Engineer: The target is the toxin component of a Streptomyces toxin-antitoxin system, or possibly one domain of it.

Target sequence: MKRHRDELFDGVMRPLAPAPRELLYAVCAFVSASSGREVRLMLEPFPPGTVSGLWIDLGDHEVIAVEQNTLPVHQMVILGHELWHRREAEDRSGGAAQVAARTDYDLAEERRAERFGRLLGAKFRPFLLGTRSSTPPGERDGRIWESLGGR

Starting minibinder: SIKDVLDEFIDFSKGNFSPKGIKIVEKMKKIVEKMLKDKKITAKERDKKEEELKKQIKKVIDKESEEAKKELRKMLHLYQLLNNILNKLDQ

Here is the predicted structure of the unmutated complex.
């Protein structure tokens, strides 16, 4: 897990670090290049109390939607959470085209995805702070598993 | 993934919704699955399905608990989010 975080961070930041506001897009660009499949980032307003991120497999490409109304560090956490689910689904498929066949009750996968999201957010945090105010997140800005479990 | 989110709604509905409310959640899952597989479905057709879901929710909402009402509204808003995402990708 930490090795995957470091590979992703180094791949995005080398040889030249992107501008702070480009970092989320640069992460998805790196994932697209390394996997050979387009992964498109979309920032969207999410409904309160549901989820803050979605990974969507459209067959010819993929979308990761992330909550637009939260802090950049939290957006990176959400992105990392979805990327981990994507990675585990790809490992189940043996690197074939994505099929989203994960069970709802795989709490261990959710815990791993949460941990990876926090690791990624923490690693990028020093490079994101120059792009945000000190304003705390909105009241519905929480962890992705809290939104799924909070129904 | 969106499949996981929809399955969580279904599981919650089985313990907390009326039989008609459960059918609405199951219908939404089928509509979303078709929308993701069939690229020929238009924005107009997705809007029509949204209006159908609203009407069905309206028919059962007064018989549902306050918690079930809240979850049905969240489900509808999630559909609207997905429809907005797909509309942007069609451009």
């Amino acid at each position: 897990m930490k090795r995957h975080r470091d590979e992703l961070f180094d791949g995005v930041m080398r040889p030249l670090a992107p501008a702070p506001r480009e970092l989320l897009y640069a992460v998805c660009a790196f994932v697209s290049a390394s996997s050979g499949r387009e992964v498109r980032l979309m920032l969207e307003p999410f409904p309160p109390g549901t989820v803050s991120g979605l990974w969507i497999d459209l067959g010819d490409h993929e979308v990761i939607a992330v909550e637009q109304n939260t802090l950049p560090v939290h957006q990176m956490v959400i992105l990392g959470h979805e990327l981990w689910h994507r990675r585990e689904a790809e490992d189940r498929s043996g690197g074939a085209a994505q099929v989203a066949a994960r069970t709802d009750y795989d709490l261990a996968e959710e815990r791993r995805a949460e941990r990876f999201g926090r690791l990624l957010g923490a690693k990028f945090r020093p490079f994101l702070l120059g792009t945000r105010s000190s304003t705390p997140p909105g009241e519905r800005d929480g962890r992705i598993w809290e939104s799924l479990g909070g129904r | 993934s969106i499949k996981d989110v929809l399955d969580e709604f279904i599981d919650f509905s089985k313990g907390n919704f009326s039989p008609k409310g459960i059918k609405i959640v199951e219908k939404m899952k089928k509509i979303v699955e078709k929308m993701l597989k069939d690229k020929k479905i238009t924005a107009k057709e997705r809007d029509k399905k949204e209006e159908e879901l609203k009407k069905q929710i309206k028919k059962v909402i007064d018989k549902e608990s306050e918690e079930a009402k809240k979850e049905l509204r969240k489900m509808l808003h999630l559909y609207q989010l997905l429809n907005n995402i797909l509309n942007k990708l069609d451009q």

All structures and outcomes here come from comparing predicted interfaces, and none is measured.

Would a binder with tryptophan in place of Glu71 and valine in place of Leu78 be preferred over the starting design?

Analyst: No, the starting design is predicted to bind better. Both edits lie in helix 4, and position 71 makes no steady contact either way. Leu78 grazes the target's Pro47 and Leu54, which the shorter valine misses. The pose shifts, and the binder's Lys74 loses its contact and backbone hydrogen bond with target Gly49.

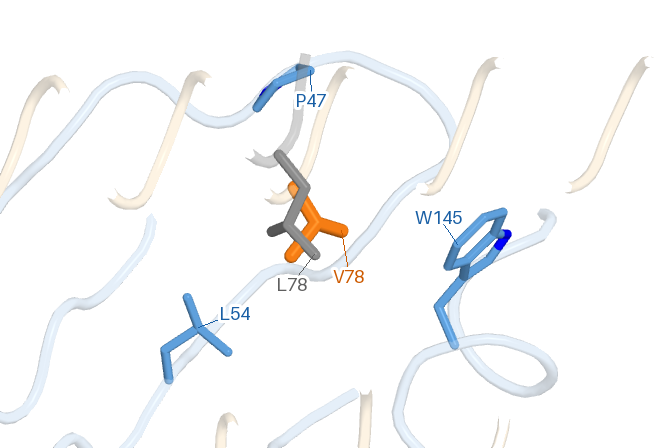
Valine (orange) in place of the binder's Leu78 (gray), with target Pro47, Leu54 and Trp145 (blue). Here and below, any dashes link polar atoms that lie close in one sampled model; a bond that most other predictions lack is treated as absent in the text.

Engineer: Should we adopt tyrosine in place of Phe9, methionine in place of Lys74, tyrosine in place of Leu81 and alanine in place of Leu89?

Analyst: No, they seem to undermine predicted binding severely, leaving no reliable pose. Three replace helix 4 contacts: Lys74 with target Gly49 and Thr50, Leu81 with target Glu44 and Phe46, and Leu89 with target Arg40, Met42 and Val63. Alanine probably leaves that last patch uncovered, but the blame can't be apportioned.

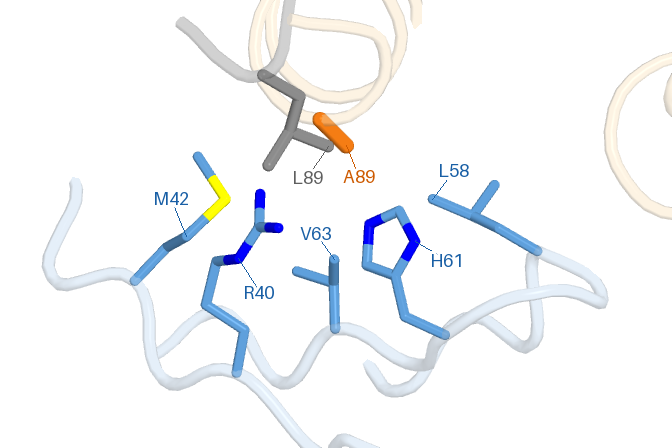
Alanine in place of Leu89, with target Arg40, Met42 and Val63.

Engineer: True or false: asparagine in place of Leu86 plus phenylalanine in place of Leu89 loosens binding.

Analyst: True, in the prediction. Position 86 skims target Leu58 either way, while Phe89 keeps leucine's partners and adds target His61. The pose shifts, however. Despite new contacts elsewhere, the binder loses Ser1's contact with target Trp55, Lys39's salt bridge to target Asp60 and Lys74's hydrogen bond. The ring may be too bulky for the original seating.

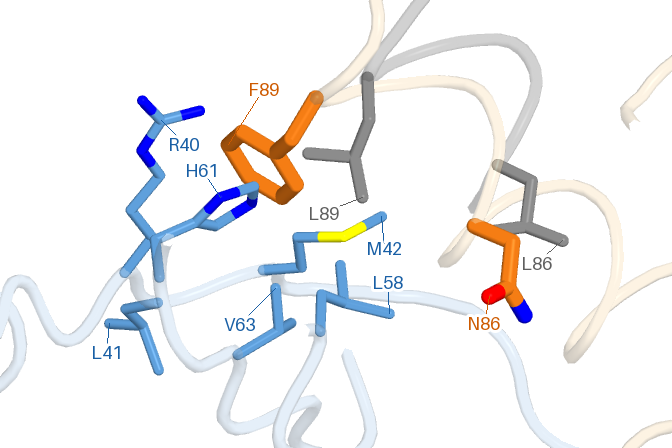
Phenylalanine in place of Leu89 and asparagine in place of Leu86, with target Met42, Leu58 and His61.

Engineer: Is it favourable to put aspartate in place of Ser1, leucine in place of Ile2, isoleucine in place of Val5 and isoleucine in place of Leu81?

Analyst: No, it is predicted to be unfavourable. Position 1 leaves target Trp55 for target His85 and brings a negative charge near target Glu82, which probably repels it. Position 5 loosens against target Val51, and Ile81 trades target Glu44 for Pro47.

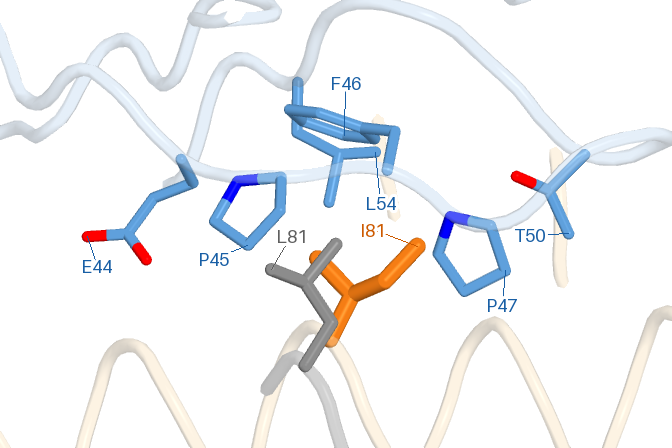
Isoleucine in place of Leu81, with target Glu44, Phe46 and Pro47.

Engineer: With valine in place of Ile41 and glycine in place of His77, does the binder hold on as well?

Analyst: Yes, and even better in the prediction, so this becomes the current lead. Loop position 41 makes no steady contact either way. His77 rests against target Pro47, whereas glycine hardly reaches it, and the pose shifts. Removing the side chain may let helix 4 settle better, though neither edit is tested alone.

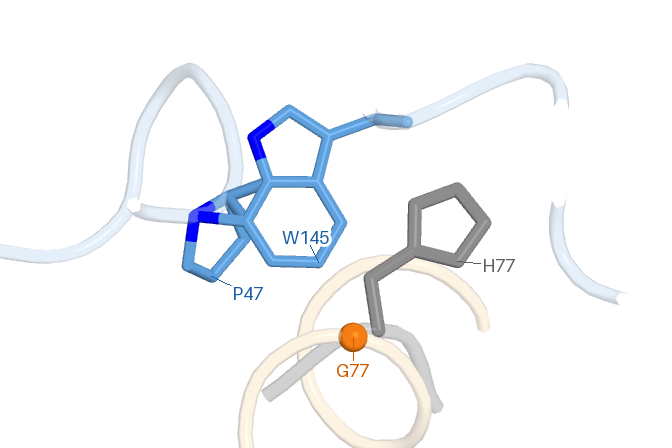
Glycine in place of His77, with target Pro47 and Trp145.

Engineer: Would phenylalanine in place of Leu36 and alanine in place of Leu81 be preferred over the current lead?

Analyst: No, the current lead is predicted to bind better. Phe36, in helix 2, keeps target Ile56 and adds Leu54, Ala101 and Thr103. But Ala81 only brushes the target loop around Phe46 that leucine covers. The pose shifts, costing the binder's Lys39 and Lys74 their hydrogen bonds and bringing its Asp4 near the like-charged target Glu110.

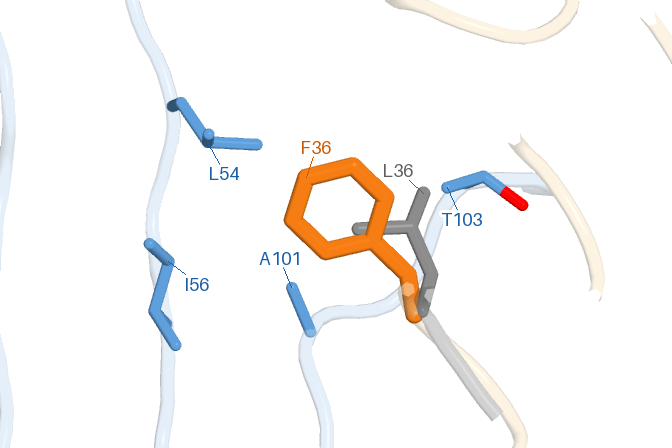
Phenylalanine in place of Leu36, with target Leu54, Ile56, Ala101 and Thr103, the old binder overlaid on the new pose.

Engineer: Should we take forward isoleucine in place of Lys54, glutamate in place of Lys74, tyrosine in place of Leu82 and valine in place of Lys88?

Analyst: No, predicted binding suffers greatly, and no dependable pose emerges. Valine cannot reproduce Lys88's salt bridge to target Glu44, and glutamate cannot donate a hydrogen bond to target Gly49's backbone as Lys74 does. Either loss could matter.

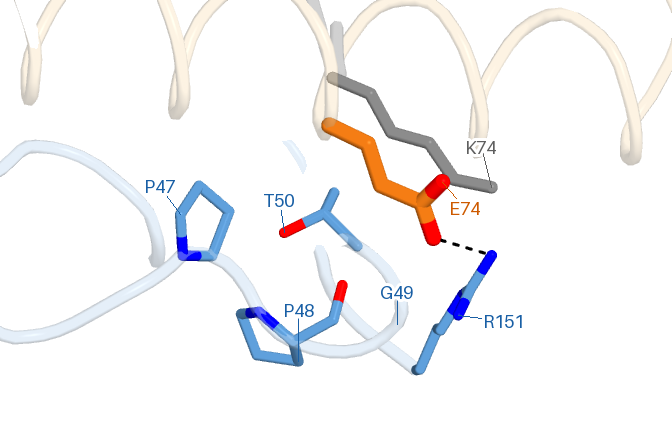
Glutamate in place of Lys74, with target Gly49 and Thr50.

Engineer: True or false: binding weakens with tryptophan in place of Ser1, arginine in place of Leu36, isoleucine in place of Arg73 and glutamate in place of Asn84.

Analyst: True, it is predicted to be far weaker, with no trustworthy pose. In the current lead, positions 73 and 84 make no steady contact, while Ser1 touches target Trp55 and Leu36 touches target Ile56. A large ring at the first site or a charge at the second, hydrophobic one could be disruptive.

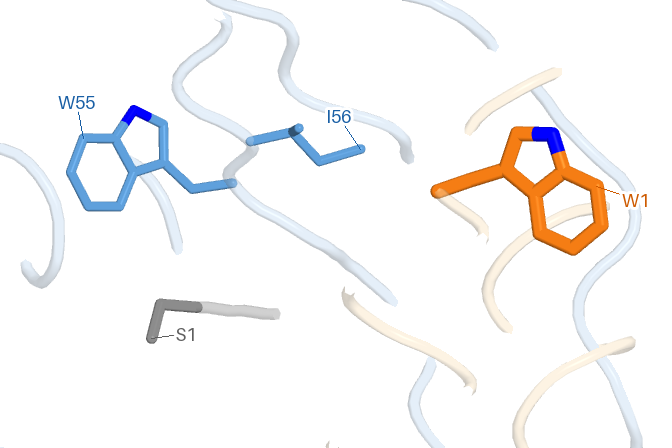
Tryptophan in place of Ser1, with target Trp55 and Ile56, the variant overlaid on the earlier pose.

Engineer: Are tyrosine in place of Lys39 and arginine in place of Gly77 favourable?

Analyst: No, the pair is predicted to be unfavourable. Tyr39 lies against target Leu58 and His61 but gives up lysine's salt bridge to Asp60 and hydrogen bond to Leu58's backbone. Arg77 restores packing against target Pro47, while the binder's Leu36 loses target Ile56. The added packing apparently doesn't repay those losses.

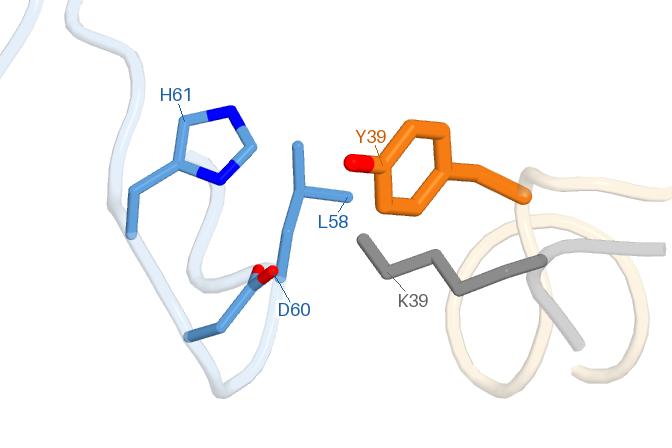
Tyrosine in place of Lys39, with target Leu58, Asp60 and His61.

Engineer: Does the binder hold on as well with aspartate in place of Ile2, asparagine in place of Lys74, threonine in place of Gln80 and tyrosine in place of Asn84?

Analyst: No, it is predicted to hold less well, in a different pose. Two previously idle positions engage: Thr80 meets target Pro47 and Thr50, and Tyr84 hydrogen-bonds to target Glu44. But position 2 loses target Leu54, a poor partner for a charge, and position 74 loses target Gly49 and Thr50.

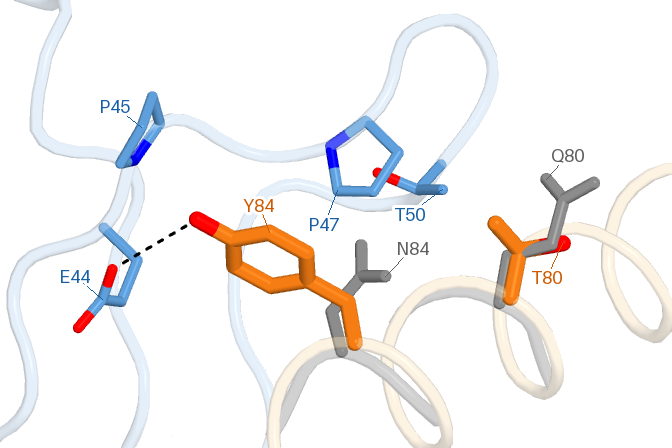
Tyrosine in place of Asn84 and threonine in place of Gln80, with target Glu44, Pro47 and Thr50, the old binder overlaid on the new pose.

Engineer: Would a variant with phenylalanine in place of Lys3, lysine in place of Glu8, valine in place of Leu36 and glycine in place of Lys63 be preferred?

Analyst: Yes, it is predicted to bind better and becomes the current lead. Only position 36 steadily touches the target, with valine keeping leucine's contact with Ile56. The binder's Val5 also regains target Val51. A compact hydrophobe may suit position 36, but the contacts don't single out a cause.

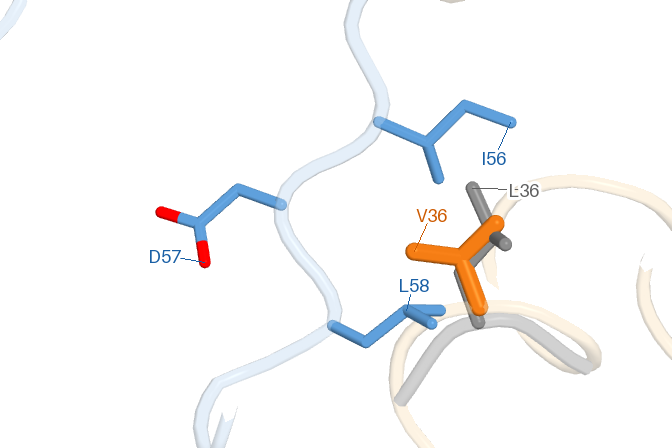
Valine in place of Leu36, with target Ile56 and Leu58.

Engineer: Should we adopt valine in place of Ile2, methionine in place of Phe9, glutamate in place of Leu78 and phenylalanine in place of Leu89?

Analyst: No, they seem to damage predicted binding badly, and the pose is uncertain. In the current lead, Ile2 sits against target Leu54 and forms a backbone-to-backbone hydrogen bond with target Trp55. Trimming it, adding charge near target Pro47 and Leu54, or crowding target Met42 with Phe89 could each contribute.

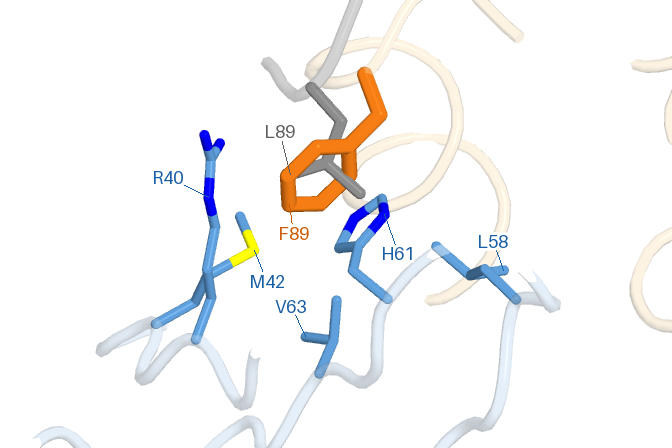
Phenylalanine in place of Leu89, with target Arg40, Met42 and Val63.

Engineer: True or false: lysine in place of Asp4 plus phenylalanine in place of Leu76 loosens binding.

Analyst: False, predicted binding tightens, making this the current lead. Position 4, in helix 1, swaps a salt bridge with target Arg102 for one with target Glu109, while position 76 has no steady contact either way. The binder's Ile2, Val36 and Lys39 gain packing against target Ile56, Leu58 and Asp60, respectively. Lysine plausibly suits the acidic target helix, though Phe76 could help indirectly.

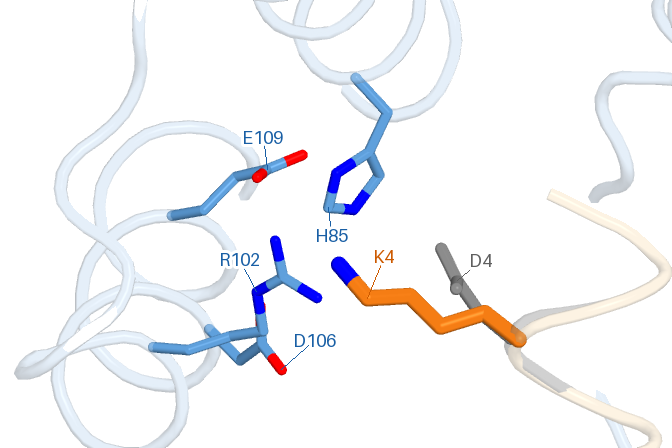
Lysine in place of Asp4, with target Arg102, Asp106 and Glu109.

Engineer: Is it favourable to put tyrosine in place of Val5, alanine in place of Gly77, phenylalanine in place of Leu81 and methionine in place of Ile85?

Analyst: No, it is predicted to be highly unfavourable. Tyr5 keeps target Val51, and Ala77 and Phe81 add packing around target Pro47. But Met85 retains only target Met42, dropping Glu44 and Ile56. The pose shifts and Ile2's backbone hydrogen bond disappears, so the extra bulk may unseat the binder.

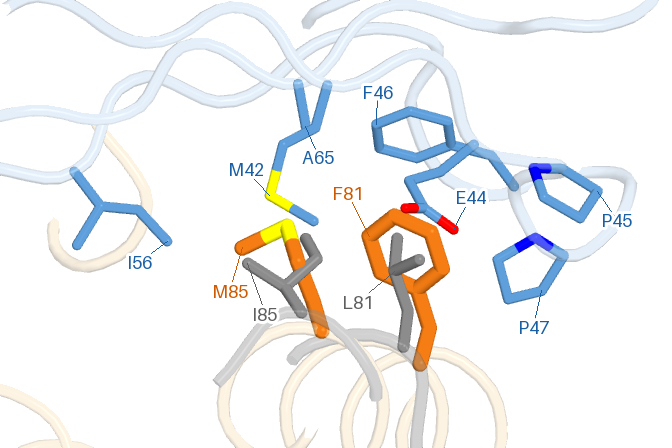
Phenylalanine in place of Leu81 and methionine in place of Ile85, with target Met42, Glu44, Phe46 and Ile56.

Engineer: Does the binder hold on as well with histidine in place of Lys39 and asparagine in place of Leu82?

Analyst: No, its predicted hold is far weaker. His39 hydrogen-bonds to target Leu58's backbone but loses the Asp60 salt bridge. Position 82 grazes target Ile56 either way, though polar asparagine may disturb the binder's own packing.

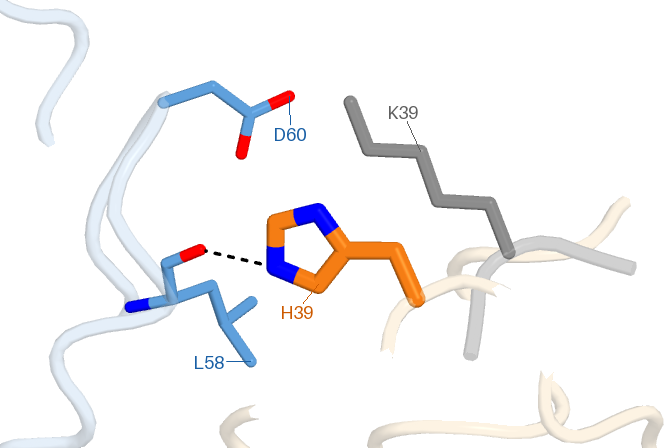
Histidine in place of Lys39, with target Leu58 and Asp60.

Engineer: Would aspartate in place of Leu81 and valine in place of Ile85 be preferred over the current lead?

Analyst: No, the current lead is predicted to bind far better, and the variant has no convincing pose. Aspartate would put a negative charge beside target Glu44 and hydrophobic Phe46, while valine probably covers less of target Met42 and Ile56.

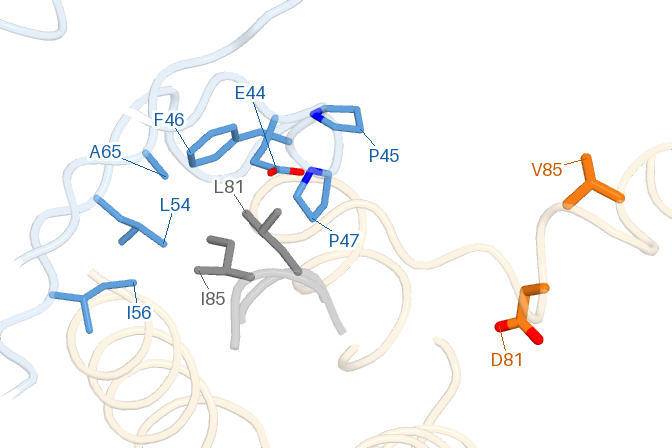
Aspartate in place of Leu81 and valine in place of Ile85, with target Glu44, Phe46 and Ile56, the variant overlaid on the earlier pose.

Engineer: Should we adopt tyrosine in place of Ile2 and tyrosine in place of Leu86?

Analyst: No, they seem to undermine predicted binding greatly. Tyr2 keeps target Leu54 but loses Ile56 and the backbone bond to Trp55. Tyr86 settles against target Ile56 and Leu58 while the binder's Val36 loses both in a shifted pose, suggesting that the ring displaces it.

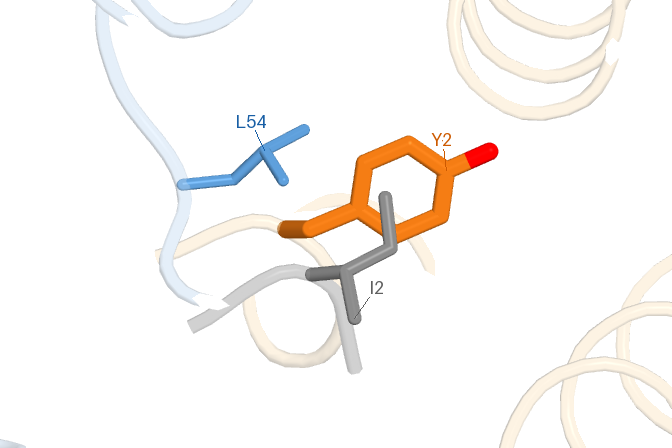
Tyrosine in place of Ile2, with target Leu54, the old binder overlaid on the new pose.

Engineer: Which design is best overall?

Analyst: The current lead, carrying Phe3, Lys4, Lys8, Val36, Val41, Gly63, Phe76 and Gly77. It has a confidently modelled interface and far better predicted binding than the start.

Final sequence: SIFKVLDKFIDFSKGNFSPKGIKIVEKMKKIVEKMVKDKKVTAKERDKKEEELKKQIKKVIDGESEEAKKELRKMFGLYQLLNNILNKLDQ

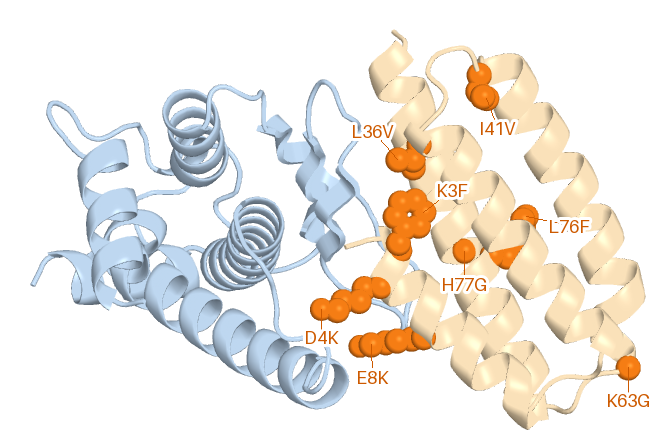
The final complex, with the target pale blue, the binder pale orange and side chains that differ from the start as orange spheres.

Engineer: What does this target want from a binder?

Analyst: The predictions favour aliphatic side chains across its strands and the adjoining loop. In helix 4, Leu78 meets target Pro47 and Thr50, Leu81 meets Glu44 and Phe46, Ile85 meets Met42 and Ile56, and Leu89 meets Arg40, Met42 and Val63. The binder's Ile2, Val5 and Val36 cover target Val51, Leu54, Ile56 and Leu58, with Ser1 and Ile2's backbone engaging target Trp55.

They also favour lysines at binder positions 4, 39 and 88, pairing with target Glu109, Asp60 and Glu44, plus Lys74 beside target Gly49 and glycine at 77. They disfavour aromatic or charged replacements at the aliphatic contacts, trimming Leu81 or Leu89, and acids facing the target's acids, even when new contacts appear. Because every variant combines edits, each single-position preference remains an inference.